# Substitutions in a minibinder against a Bursaphelenchus MSP domain-containing protein

The target is an MSP domain-containing protein from the nematode Bursaphelenchus, possibly represented here by a single domain. Its binding site consists mostly of loops, with short stretches of strand and helix.

Target sequence: MPPKAPTQEKLVPLIDVSPKSQKVAAAGGSFQLQLTSIADKPAAIRIKTSNNEFYRVKPVYQVIKPKEKKTLDVVRIPGPASKDKIIVQSMETREDEEPQDPFKAGCLPIEIHIEITAA

Starting binder: MIVRINGNEYTFRYDPEKGTIEVERNPPGEPDEESRLQLRPAYEIFRDIAYAERARLEAAAAQ

Folding the sequences together gives this model.
Amino acid sequence: MPPKAPTQEKLVPLIDVSPKSQKVAAAGGSFQLQLTSIADKPAAIRIKTSNNEFYRVKPVYQVIKPKEKKTLDVVRIPGPASKDKIIVQSMETREDEEPQDPFKAGCLPIEIHIEITAA
Amino acid sequence: MIVRINGNEYTFRYDPEKGTIEVERNPPGEPDEESRLQLRPAYEIFRDIAYAERARLEAAAAQ
């Protein structure tokens, strides 16, 4: 049986993100996520949210090199209670590539979903 | 650069003011997963052309 599977087999996890779930006050607050490299190549990162009106994320794009740990700052804007997601997208990159370019081109990322409860 | 993937047309452009690559899809909408996989090699070809042009423009601006 030939294993000519699609390149989905090349979508090996590049980073770990913790925590996997987070509570925050719906009236406002902030928290941090930790992004840790688990690959031997640099990873380009893009952050998306399920509810862009009530979250600000910094930075939106970044690169995480092997053996690095990075912090993602998240601010909740006052609003109604909700259940939301922070979506951390990653893909392999190289030192001379602008991290936003492969995402804007539509290339397939690996996604990690972080559950947010705003109450 | 224009490519066709699964009946959709993708136009890659380089924006020298922002230093970024932009892609327009016709018809508009998000690519499906198979299209995103095929976009990767097309993107890489365009990226290398665009980054060479970026270097040429930077050299011209430095004189």
């Amino acid at each position: 049986m030939p294993p000519k599977a699609p390149t989905q087999e090349k979508l090996v996890p590049l980073i770990d993100v913790s925590p996997k779930s987070q509570k925050v006050a719906a009236a406002g607050g902030s928290f941090q996520l930790q992004l840790t490299s688990i690959a031997d190549k640099p990873a380009a990162i893009r952050i998306k949210t399920s509810n862009n009106e009530f979250y600000r994320v910094k930075p939106v794009y970044q690169v995480i090199k092997p053996k690095e740990k990075k912090t993602l700052d998240v601010v909740r804007i006052p609003g109604p209670a909700s259940k939301d997601k922070i979506i951390v997208q990653s893909m392999e990159t190289r030192e001379d590539e602008e991290p936003q370019d492969p995402f804007k081109a539509g290339c397939l990322p690996i996604e990690i979903h972080i559950e947010i409860t705003a109450a | 650069m224009i490519v066709r993937i699964n009946g959709n047309e993708y136009t890659f452009r380089y924006d020298p003011e922002k230093g970024t690559i932009e892609v327009e899809r016709n018809p508009p909408g998000e690519p499906d997963e198979e299209s995103r996989l095929q976009l990767r090699p097309a993107y890489e070809i365009f990226r290398d052309i665009a980054y060479a042009e970026r270097a040429r423009l930077e050299a011209a601006a430095a004189q």

All structures and outcomes below come from a structural model and are plausible predictions that no measurement has verified.

The 63-residue binder lays its helix across two neighbouring target regions: a charged patch of R94, E97, E98 and D101, and the largely nonpolar run from A105 to L108. Its third strand adds contacts near target D101 and A105. Each mutant is built on and compared with the incumbent, the best design so far, and all substitutions are in the binder.

## E33M/Y51K/R54Y

Under E33M/Y51K/R54Y, predicted binding to the target is far worse. In the starting design, binder E33 rests against target L108, binder Y51 hydrogen-bonds to target D101 and the E98 backbone, and binder R54 forms a salt bridge with target E98. The mutant has no reliable pose. Losing these polar links may contribute, but the substitutions cannot be judged separately.

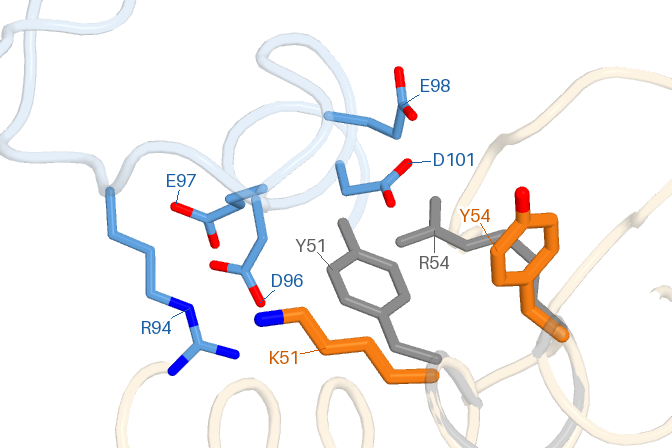
R54Y and Y51K laid onto the earlier pose near target E97, E98 and D101, with old side chains gray, new ones orange and target residues blue. The close-ups each come from a single predicted structure, whose polar contacts are dashed; some don't hold up in repeat predictions, and the text doesn't count them.

## R36E

For the binder carrying R36E, the modelled association is strongly disfavored relative to the incumbent. Binder R36 lies against target G106 and L108 and hydrogen-bonds to the G106 backbone. Glutamate is shorter and cannot donate a hydrogen bond to a carbonyl, which may explain why the mutant's placement is uncertain.

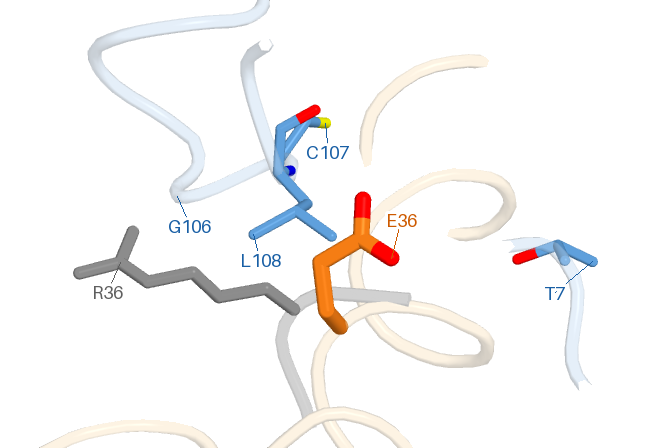
R36E laid onto the earlier pose beside target G106, C107 and L108.

## V23E/L37I/Y43M

If the binder takes on V23E/L37I/Y43M, its engagement with the target will likely be severely impaired. The ring of binder Y43 sits among target E97, D101, P102, A105 and C107, while binder V23 and L37 touch target A105 and L108, respectively. No dependable complex emerges, perhaps because the ring is lost or because a charge now faces the nonpolar target A105.

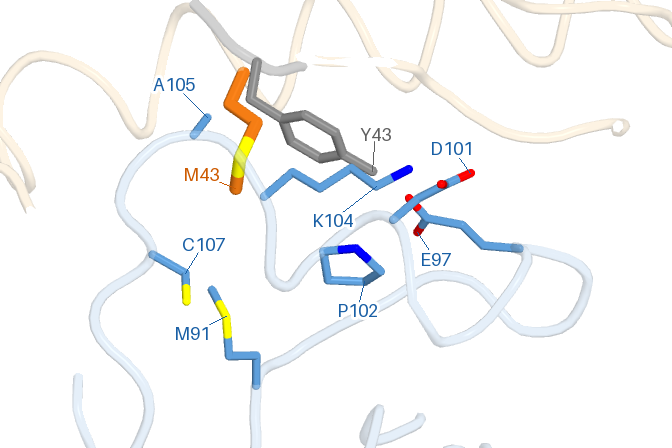
Y43M among target E97, D101, P102, A105 and C107.

## L39M/Y51L

The predicted effect of L39M/Y51L on binding is strongly unfavorable. Binder L39 normally touches target G106, and binder Y51 lies over target E97. The new contacts are unresolved, but leucine offers neither tyrosine's ring nor its hydroxyl, and the methionine may also contribute.

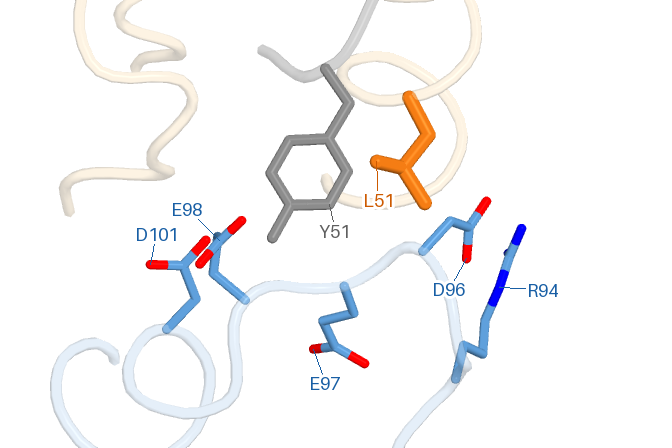
Y51L near target R94, E97, E98 and D101.

## Y43F

Under Y43F, binding is predicted to be better, and this mutant becomes the incumbent. The ring keeps its packing partners but gives up the hydrogen bond to target E97, which gains a salt bridge with binder R40. Binder Y51 adds packing against target E98, while binder T20 leaves target Q100 and binder I21 loses its backbone hydrogen bond to target D101. In this setting, the ring appears to matter more than the hydroxyl.

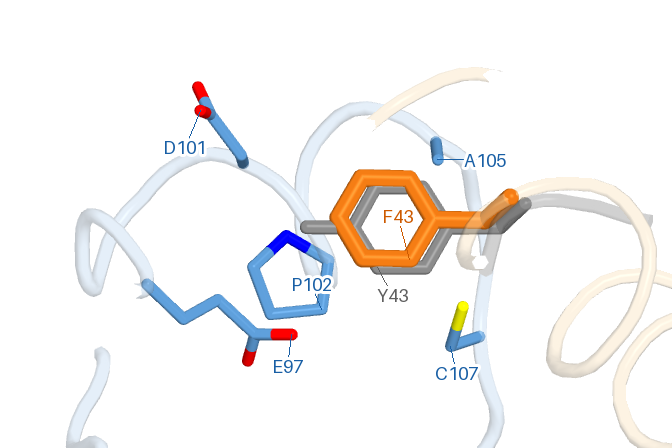
Y43F surrounded by target E97, D101, P102, A105 and C107.

## R36K/L39E/R40W

With R36K/L39E/R40W, the computed association is heavily disfavored relative to the incumbent. The mutant replaces binder R36 and L39 at target G106, along with binder R40, which pairs with target E97 and touches C107. The model cannot place it reliably. Reduced positive charge opposite an acidic surface is one possible cause.

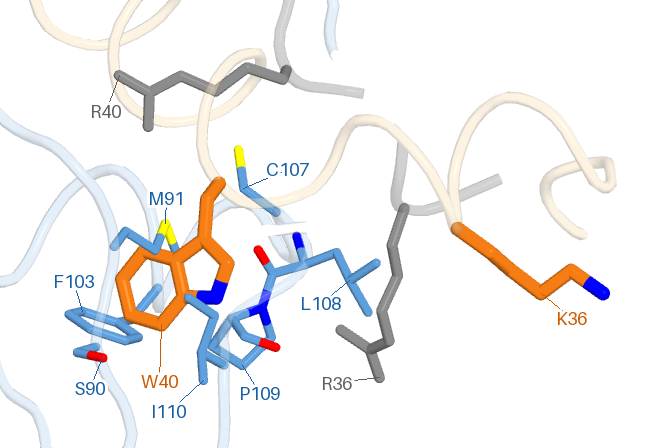
R40W and R36K overlaid on the earlier pose near target M91, C107, L108 and P109.

## L37Y/R40M

If the binder adopts L37Y/R40M, its engagement will likely be much weaker. Methionine cannot keep the salt bridge from binder R40 to target E97, and tyrosine adds bulk where binder L37 meets target L108. Either could matter, as the bound arrangement is unresolved.

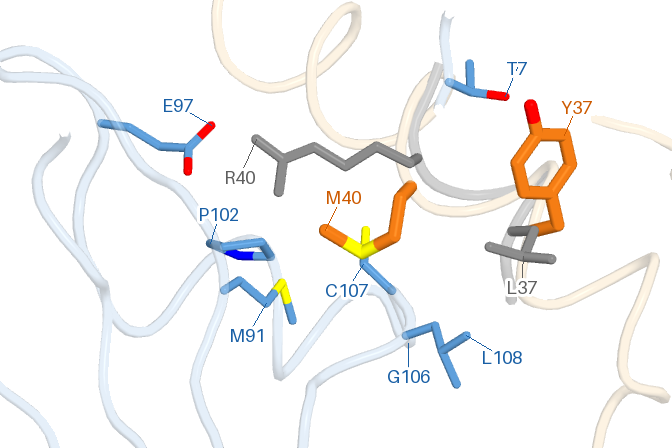
R40M and L37Y overlaid on the earlier pose near target E97, C107 and L108.

## R36E/F43A/D48W

For R36E/F43A/D48W, the prediction for binding is strongly unfavorable. Besides repeating R36E, which is damaging alone in the starting design, it removes the ring of binder F43 and the salt bridge from binder D48 to target R94. No trustworthy pose results, and the share of each loss is unknown.

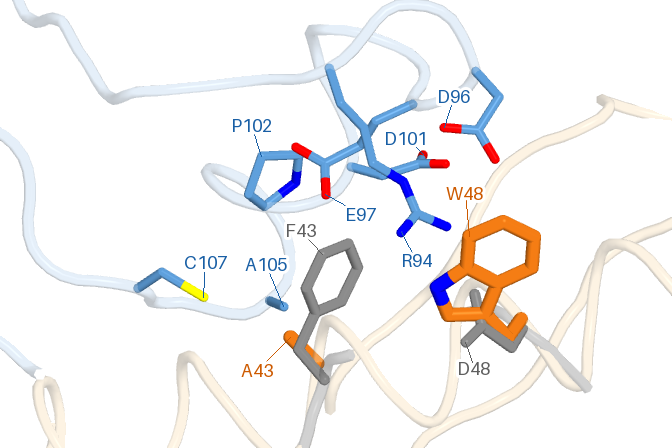
F43A and D48W on the earlier pose, with target R94, E97, P102 and A105.

## R36F/R40E/F43W

Under R36F/R40E/F43W, modelled binding is far worse. Phenylalanine cannot reproduce the hydrogen bond from binder R36 to target G106, binder E40 may repel target E97, and tryptophan may crowd the space beside target P102 and A105. These inferences rest on the old contacts, since the new ones are uncertain.

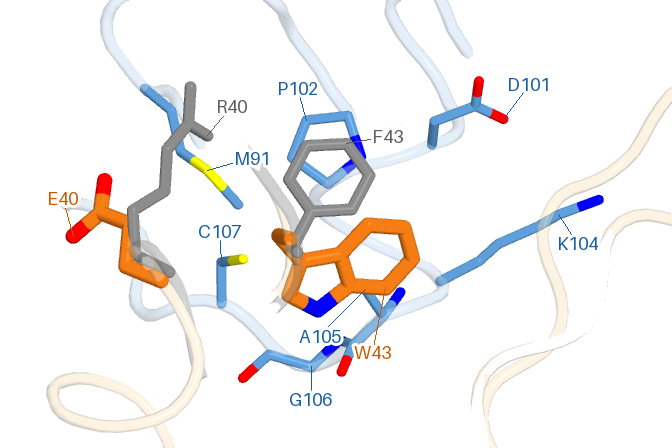
F43W and R40E on the earlier pose, with target M91, P102, A105 and C107.

## V23F/L37V/R54D

For the binder carrying V23F/L37V/R54D, association is expected to be strongly disfavored relative to the incumbent. The side chain facing target A105 grows, the one on target L108 shrinks, and the partner of target E98 reverses charge. The model settles on no clear complex, and no single cause is isolated.

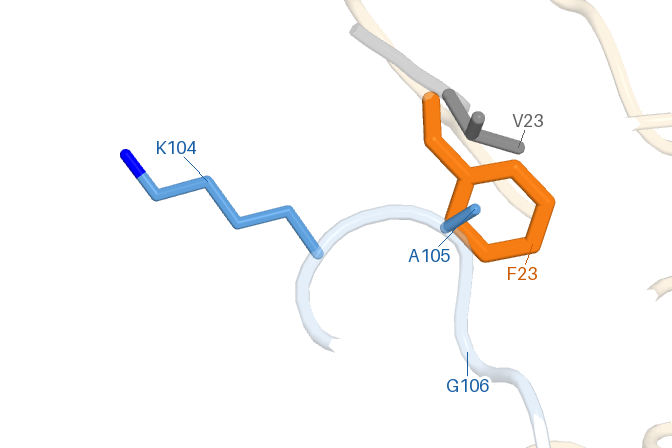
V23F laid onto the earlier pose beside target K104, A105 and G106.

## Y51F

If the binder takes on Y51F, its engagement will likely be greatly impaired. Binder Y51 packs against target E97 and E98 and hydrogen-bonds to target D101 and the E98 backbone. Removing only its hydroxyl leaves the binder without a reliable placement, suggesting that this incumbent's pose depends on those bonds.

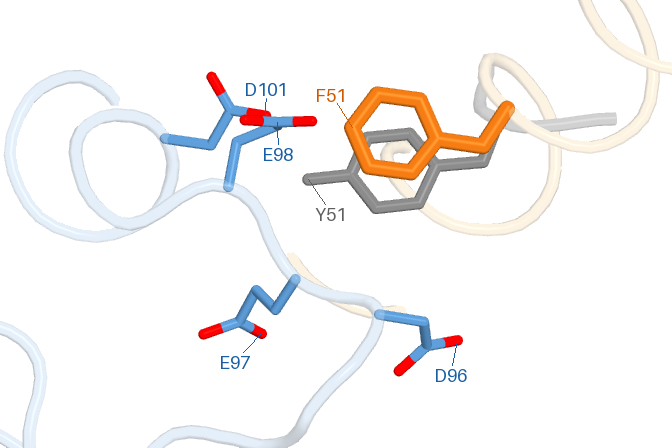
Y51F laid onto the earlier pose beside target D96, E97, E98 and D101.

## F43Y/E44A/Y51F

The predicted effect of F43Y/E44A/Y51F on binding is favorable, and all three substitutions are carried forward. The pose shifts: binder Y43 regains its hydrogen bond to target E97, and binder F51 lies against target R94, D96 and E97. The backbones of binder I21 and R36 gain hydrogen bonds to target D101 and L108, respectively, while binder R40 and R54 lose their salt bridges.

Neither E44 nor A44 of the binder steadily touches the target, although alanine suits a helix and removes negative charge from a binder facing an acidic site. The shifted pose apparently needs no hydroxyl at binder position 51, but the gain belongs to the combination.

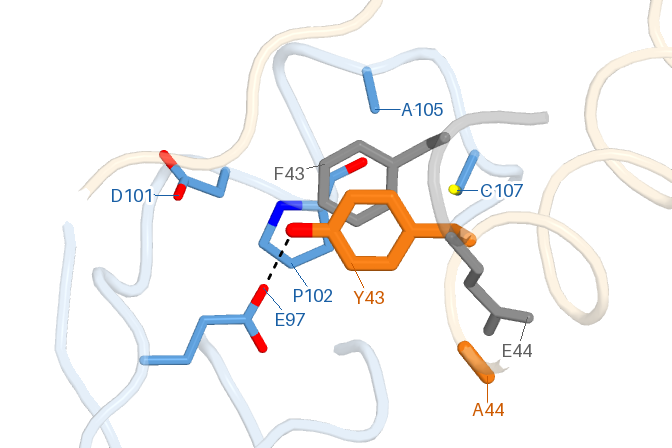
F43Y and E44A, shown with target E97, D101, P102, A105 and C107.

## Y14F/E58L

Under Y14F/E58L, computed binding is better, making this mutant the incumbent. Binder position 14 is in the second strand and position 58 in the helix, and neither makes steady target contact before or after. Elsewhere, binder T20 loses touch with target D101, and binder E33 with target T7. The contacts do not explain the gain.

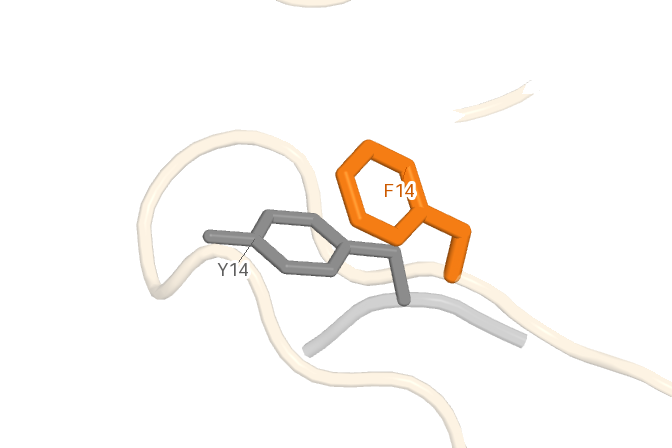
Y14F, with no target residue near enough to be drawn.

## I21V

With I21V, the predicted association is disfavored relative to the incumbent. Binder I21 hydrogen-bonds through its backbone to target D101, whereas V21 makes no steady contact. Binder Y43 also loses packing against target D101, and binder L39 against target G106, despite gains at target T7 and C107. Since valine has the same backbone, the larger isoleucine probably acts by positioning the third strand.

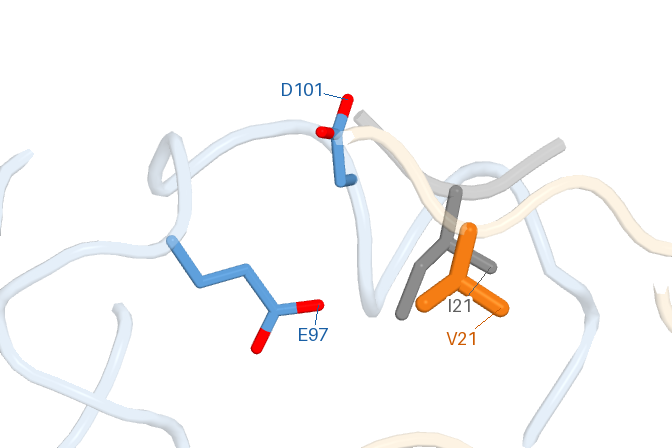
I21V, shown with target E97 and D101.

## F51Y

If the binder takes on F51Y, its engagement will likely be about the same, so the incumbent keeps F51. Either ring rests against target R94, D96 and E97, and the restored hydroxyl makes no hydrogen bond to the target. Its value therefore seems specific to the earlier pose.

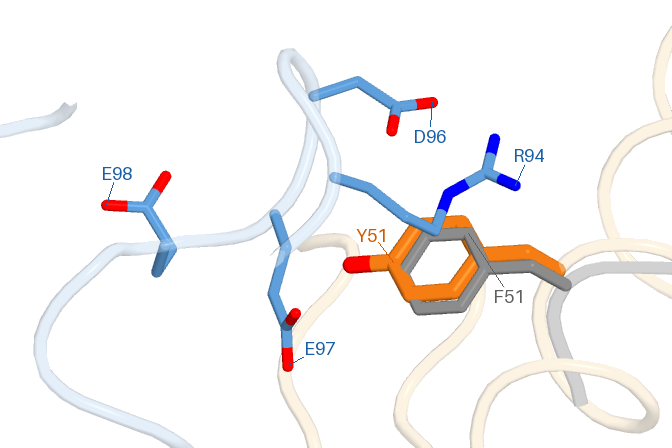
F51Y beside target R94, D96, E97 and E98.

## R40D

For R40D, the prediction for binding is strongly unfavorable. In the incumbent, binder R40 lies against target L11 and L108 and hydrogen-bonds to the L108 backbone. Aspartate keeps a bond to that backbone but trades the leucine packing for target C107. Binder E33 also loses its packing against target L108, and binder R36 its backbone bond to it. Both the shorter reach and the reversed charge plausibly contribute.

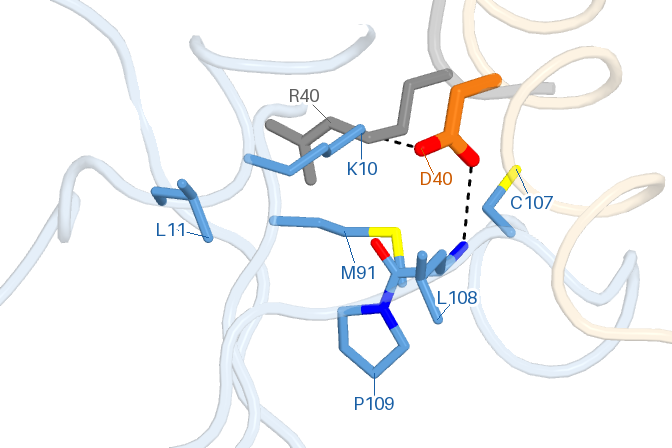
R40D near target L11, M91, C107 and L108.

## The final design

The best design carries Y14F/E44A/Y51F/E58L relative to the start, with binder position 43 back at tyrosine. It is predicted to bind far better than the starting design, through a confidently modelled interface.

Final binder: MIVRINGNEYTFRFDPEKGTIEVERNPPGEPDEESRLQLRPAYAIFRDIAFAERARLLAAAAQ

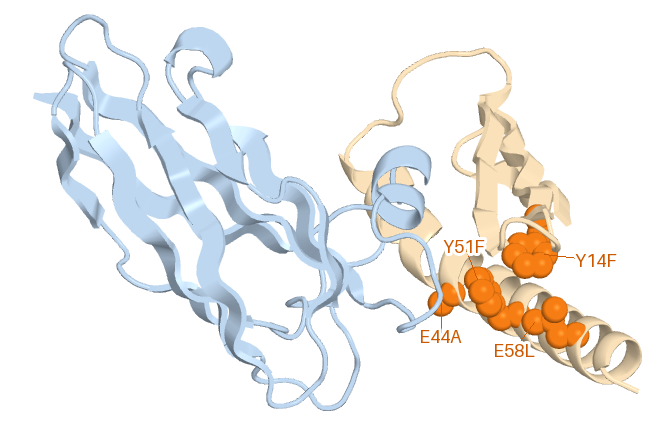
The final complex, with the target pale blue, the binder pale orange and side chains that differ from the start as orange spheres.

## What this target wants from a binder

The predictions favor tyrosine or phenylalanine at binder position 43, seated among target E97, D101, P102, A105 and C107. They favor arginine at binder positions 36 and 40, where a long side chain can both pack against target L108 and hydrogen-bond to the loop's backbone. Isoleucine is preferred to valine at binder position 21. Binder position 51 accepts phenylalanine or tyrosine in the final pose, although the earlier pose appears to need the hydroxyl.

Binder V23, L37 and L39 supply nonpolar contacts along target A105 to L108, and binder R47 pairs with target E97, but none is tested alone. The clearest things to avoid are acidic side chains at binder positions 36 and 40. Nonaromatic residues at binder positions 43 and 51 also fare poorly in the predictions, though they appear only alongside other substitutions.